Target, a LuxR-family two-component transcriptional regulator from Treponema: MLPDLVISDLNFSGDDAGFDFIAKLHSLYPELKIIVYSMFFSAGMVQTAIQNGAAGYISKNAPSDELIECMENAFSGKTFVQKELRENLVKFNSFTDALTQREKQVMALILQNFSNMQIAEKLQIRQRAVENYISSIYEKTGINDKKEFISQFGK

Starting nanobody: QWQLVESGGGLVQAGGSLRLSCTASGRIDSSVSMGWYRQTAGNEREWVAYILLAGVTNYADSVKGRFTISRDNAKNTVYLQMNSLKPEDTAVYYCAAGRQVLLRSNGGAVYDSWGQGTPVTVSS

Computed backbone of the complex, before any changes:
């Protein structure tokens, strides 16, 4: 007898294993509703979980009433994100829409905390080009501090 | 696998109360779903209640407002407080546990461990 919903406490300790698990489970069981129940709640993590097939994302610190609401929405086929996280998700989506493809590539490496030299090596471009992309990303986001950028949008 | 042991069943008059206990042999952590089912002769097990570690509970309509599920993680124990008992509550009551929170849309959950059951008889 198969369940209709799973609540999963995924470990996001610096690799994509939790997100890959969501994608694999959704591929194997498309009708299964997957709710991520996590201590980690950044806009990037929420968006990636939903893109990989999650029906909901709720933090372990959320009120139990919100978990209940999340479960009810998931059973009815709706996606639910904890209310506290929704504003950050809207900002993240607006942010990524403004970036060029190359800027998105550079941004992904910044969010993994790579140095400018490492980014240059990975993308096979000059370090000065990396600096220019980073400046453009910071201009478009209004965030000029790498630590704040990672904190707000880090995966 | 857990070994689950129920206790607290017995004979009670209609309108009375019983408290069932279920103790697990192993540690119950935040990912474990716990619950109660009941069964009358010739019928399938009927879901009664579940409890998640976050304190989220749900009940079958037939017991809502009369039964309360609770847990004590330090004692690896789940409880079912049964108040305002009716003769139709007569059944063998089973404790259940599952390694992940696996729920069904019709109420209840998917479990991989079951107790042996404790009989409850409610006389009129």

The target site comprised the N-terminal loop (M1 to P3), strand residues D4 to S8 and Y37, and a helical face spanning S64 to S76. The binder's CDR3 paired with the first strand through backbone hydrogen bonds, while CDR2 lay against the helix. Numbering is sequential along each chain. Structures and binding effects alike were computed, not measured.

## Variant 1: A54->G + S105->R

Binder A54 grazed target Y37, S64 and L67, while S105 hydrogen-bonded to target D4 and rested against F75. The mutations were predicted to impair binding. No reliable pose emerged, so contacts could not show which was responsible.

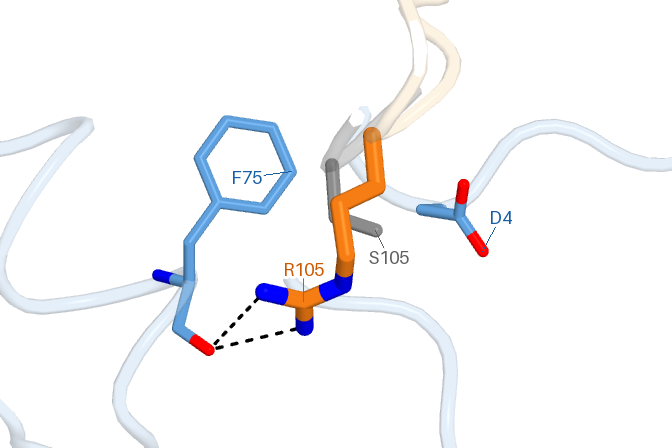
S105->R beside target D4 and F75, with the old side chain gray, the new one orange and target residues blue. Only one of the repeated predictions is pictured each time, with dashes for its possible hydrogen bonds; the discussion ignores those that don't recur across predictions.

## Variant 2: L102->E + L103->W

Binder L102 contacted target P3 and V6; L103 paired with the backbone of target D4 and L5 and packed against L5, M71 and F75. Placed in the template, the mutations shifted predicted binding very unfavorably. The pose was unresolved. Charge on a nonpolar patch, or excess bulk, may have disrupted strand pairing.

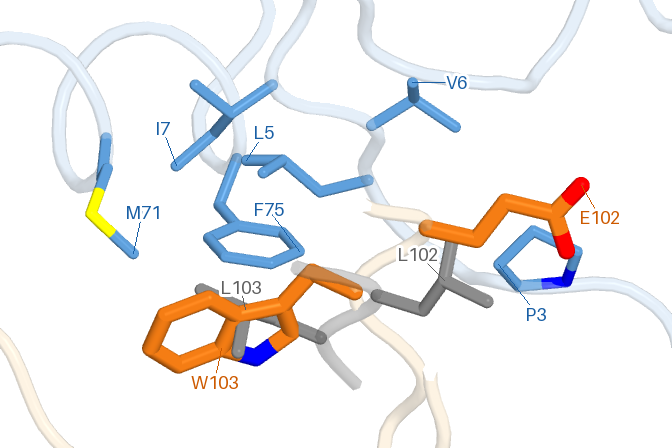
L102->E + L103->W with target P3, L5, V6, M71 and F75.

## Variant 3: Q100->I + V110->I

Binder Q100 lightly touched target V6, and V110 lay against target P3. Carrying both mutations, the binder was predicted to be greatly impaired relative to the template. It could not be placed reliably. Losing the polar side chain at 100 was one possible cause.

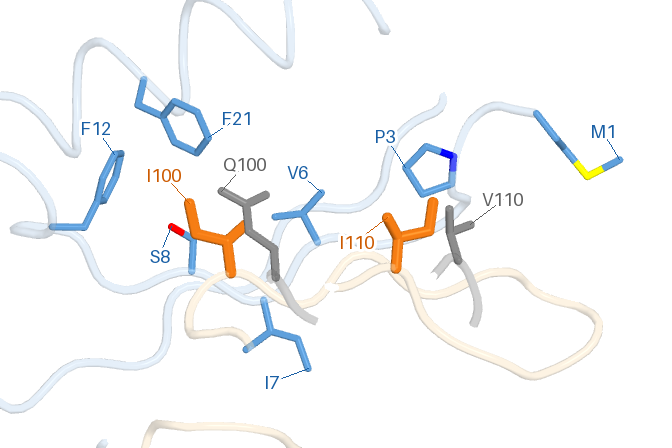
Q100->I + V110->I near target M1, P3, V6, I7 and S8.

## Variant 4: Y50->M + L52->H

Binder L52 packed against target M71, which Y50 only brushed. Modelled binding under these mutations was severely impaired. No dependable complex resulted; the more polar histidine may have been a poor partner for the target methionine.

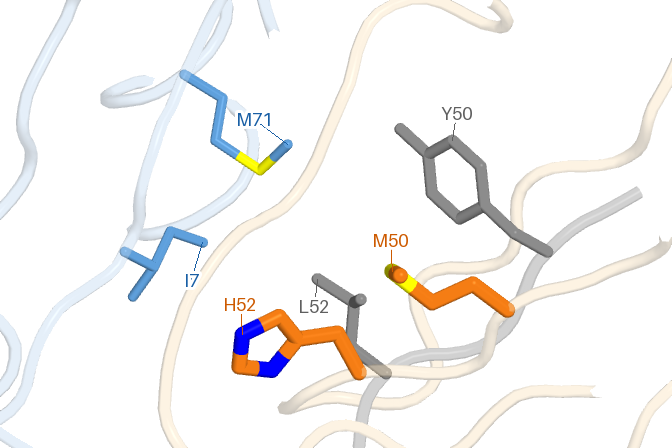
Y50->M + L52->H with target I7 and M71.

## Variant 5: V56->N + V101->W

Binder V56 contacted target S64, L67 and I68, while V101 packed against target I7 and paired with its backbone. The mutations were expected to weaken binding greatly. The pose was uncertain, but asparagine may have sacrificed nonpolar contact, or tryptophan may have crowded the paired strands.

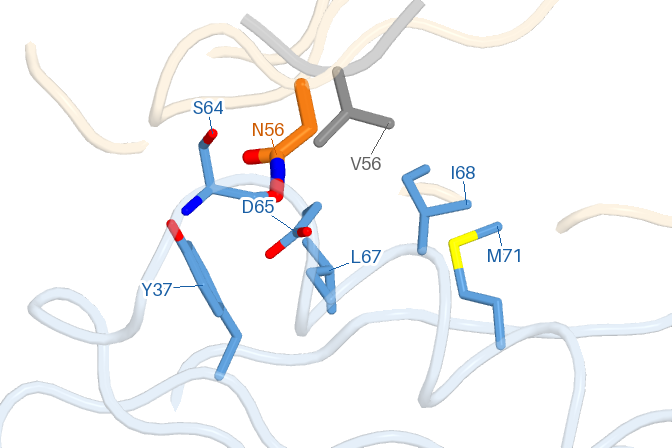
V56->N among target S64, L67, I68 and M71.

## Variant 6: V56->I + S105->G

Binder V56 sat on the target helix, and S105 engaged target D4 and F75. In the template, the pair shifted computed binding sharply for the worse. No trustworthy contacts were obtained. Glycine may have loosened CDR3, or isoleucine may have been too large at 56.

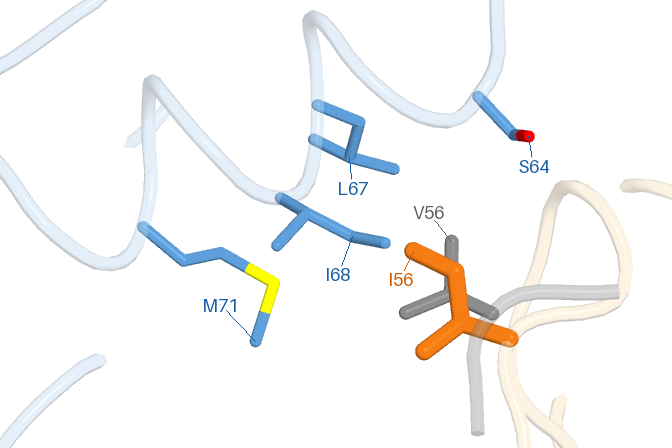
V56->I beside target S64, L67, I68 and M71.

## Variant 7: L103->R + R104->E

Binder L103 bridged target L5, M71 and F75, and R104 leaned on target M1. With these mutations, the binder was expected to bind far less well than the template. Its placement was unreliable. Arginine plausibly brought charge into a hydrophobic patch, while glutamate may have repelled target D4.

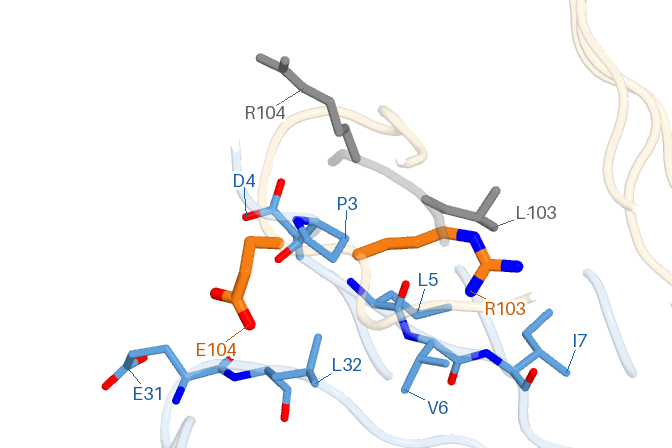
L103->R + R104->E laid onto the template's pose, near target P3, D4, L5 and V6.

## Variant 8: Q100->E + S105->R

Binder Q100 skimmed target V6; S105 touched target F75 and hydrogen-bonded to D4 through both backbone and side chain. Predicted binding under the pair improved, and this variant became the template.

R105 lost the side-chain bond to target D4, kept the other contacts and gained a hydrogen bond to the F75 backbone, probably through its longer reach. E100 only grazed target V6, I7 and S8. Since variant 1 also carried S105->R, A54->G became the likelier cause of that earlier setback.

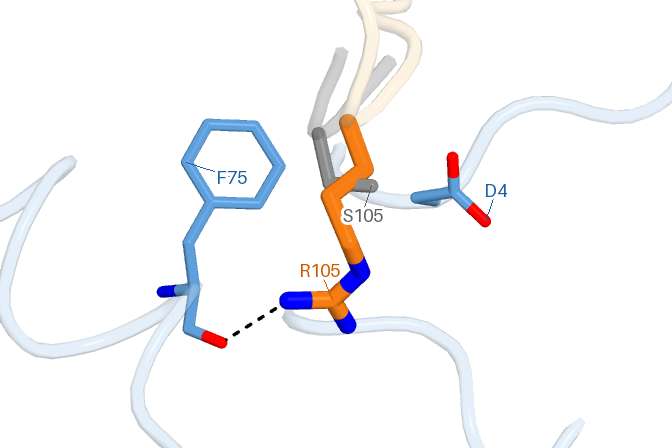
S105->R with target D4 and F75.

## Variant 9: L52->I + V110->I

Binder L52 contacted target M71, and V110 contacted target P3. The mutations were predicted to improve binding greatly, and both joined the template.

I52 retained target M71, while I110 spread across target M1, L2 and P3, suggesting better nonpolar coverage of the N-terminus. Neither mutation was tested alone, but the result pointed to Q100->I as the more likely liability in variant 3.

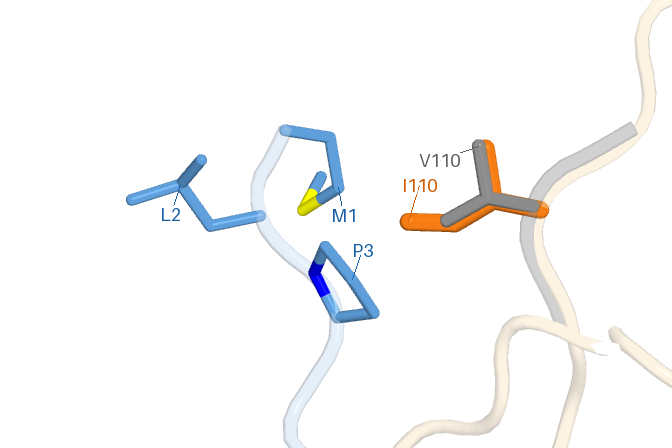
V110->I against target M1, L2 and P3.

## Variant 10: V56->W + L102->I

Binder V56 now rested on target I68, and L102 on target P3 and V6. Introduced into the template, the mutations shifted modelled binding very unfavorably.

I102 kept the same partners, but W56 contacted target Y37, S64 and L67 instead of I68. Binder I52 lost target M71, and I110 lost target L2, suggesting that the bulky ring displaced the binder.

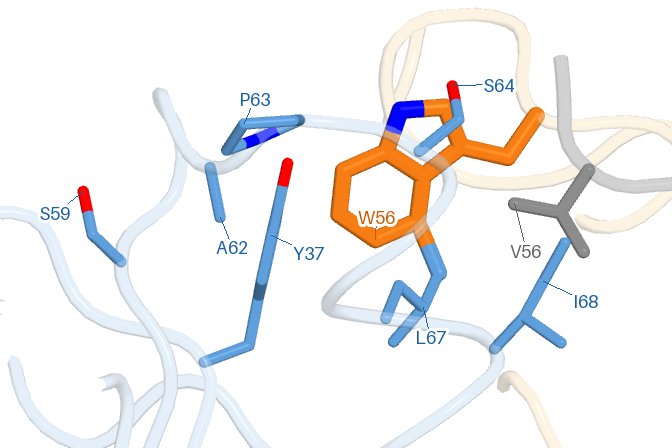
V56->W among target Y37, S64, L67 and I68.

## Variant 11: L53->Y + L103->Q

Binder L53 nestled against target I7, Y37 and L67; L103 maintained its strand pairing and packed against target L5. Carrying the pair, the binder was greatly impaired in predicted binding relative to the template. No clear pose was found. Tyrosine may have been too large, or glutamine too polar, for these hydrophobic surroundings.

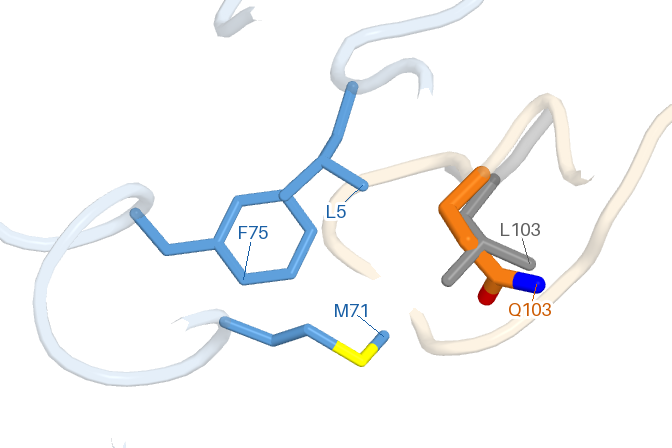
L103->Q near target L5, M71 and F75.

## Variant 12: Y50->W + I110->L

Binder Y50 brushed target M71, and I110 covered target M1 to P3. Computed binding under these mutations was roughly preserved, and the template was kept.

L110 held the same contacts. Binder W50 and L103 gained packing against target M71, while I52 lost it and L53 lost target L67. These gains and losses may have cancelled out.

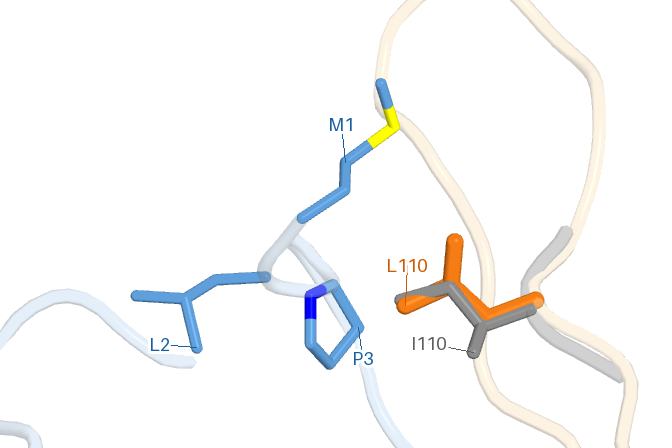
I110->L with target M1, L2 and P3.

## Variant 13: R104->N + R105->S

Binder R104 contacted target M1 and formed a salt bridge with D4, while R105 bonded to target D4 and the F75 backbone. The mutations were predicted to impair binding.

N104 made only glancing contacts, and S105 traded the bond to target F75 for a side-chain bond to D4. That exchange apparently did not offset the lost salt bridge.

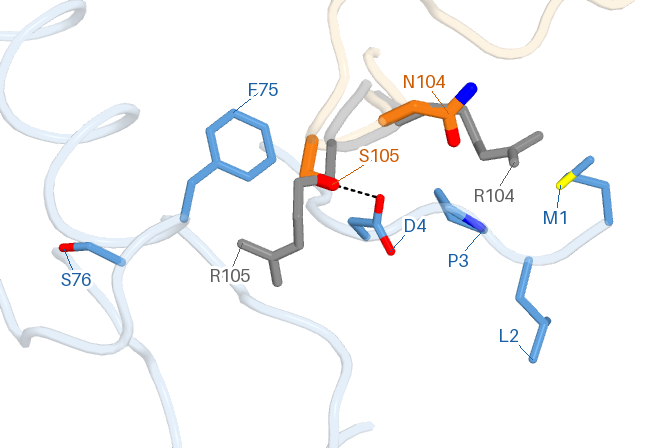
R104->N + R105->S near target M1, D4 and F75.

## Variant 14: R99->K + R104->S

Binder R99 had no stable target contact, whereas R104 engaged target M1 and D4. Placed in the template, the pair shifted predicted binding unfavorably.

K99 likewise found no steady partner, and S104 only skimmed target M1, D4 and F75. As in variant 13, losing the salt bridge and packing at 104 was the likely cause.

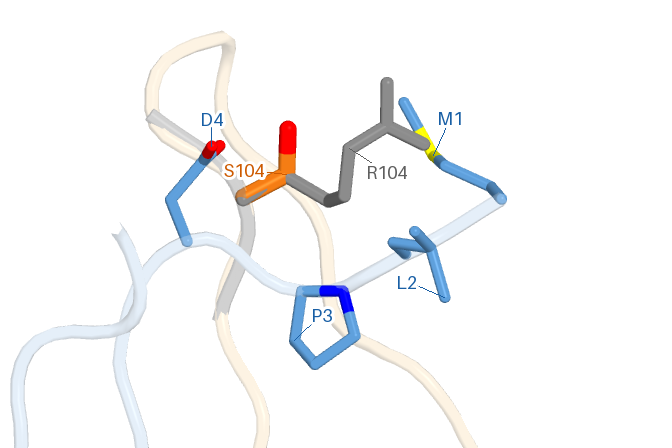
R104->S beside target M1, L2, P3 and D4.

## Variant 15: L53->T + L103->K

Binder L53 contacted target I7, Y37 and L67, and L103 lay along target D4 and L5. With both mutations, the binder was expected to be severely impaired relative to the template. Its pose remained undefined. Threonine may have underfilled its site, or lysine may have placed charge against nonpolar residues.

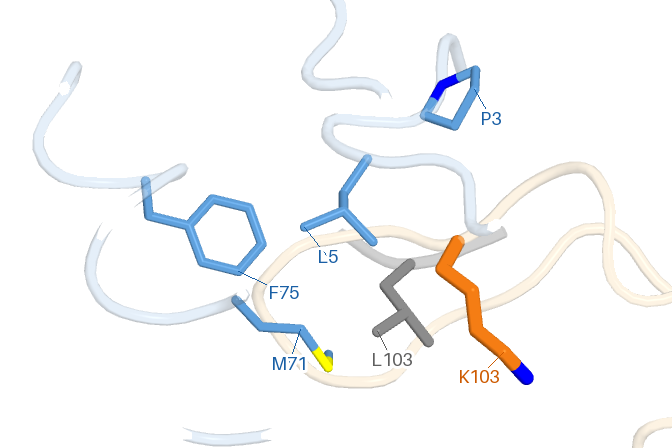
L103->K with target P3, L5, M71 and F75.

## Final design and target preferences

The best design was variant 9, carrying L52->I + Q100->E + S105->R + V110->I: QWQLVESGGGLVQAGGSLRLSCTASGRIDSSVSMGWYRQTAGNEREWVAYIILAGVTNYADSVKGRFTISRDNAKNTVYLQMNSLKPEDTAVYYCAAGREVLLRRNGGAIYDSWGQGTPVTVSS

It was predicted to bind far better than the starting nanobody, with moderate confidence in the modelled interface.

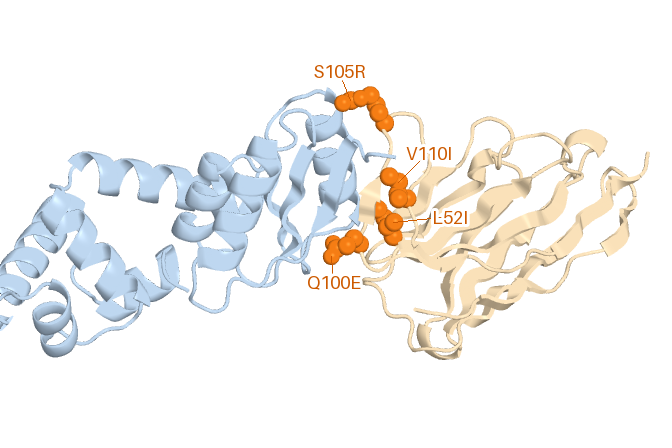
The final complex, with the target pale blue, the binder pale orange and side chains that differ from the start as orange spheres.

The predictions favored a CDR3 that paired with the backbone of target D4, L5 and I7, using aliphatic binder residues V101, L102 and L103. Next to these, they favored arginine at 104 for a salt bridge to target D4, and arginine at 105, introduced with E100, to reach the target F75 backbone. Isoleucine or leucine at 110 covered the target's N-terminus. In CDR2, the modestly sized hydrophobic residues I52, L53 and V56 suited the target helix and adjoining strands.

The predictions disfavored variants with charged, polar or bulky aromatic replacements at binder 101 to 103, polar or aromatic residues at 52, 53 or 56, glycine at 54 or 105, isoleucine at 100, or loss of R104. Because every variant combined two mutations, these single-position preferences remained inferences.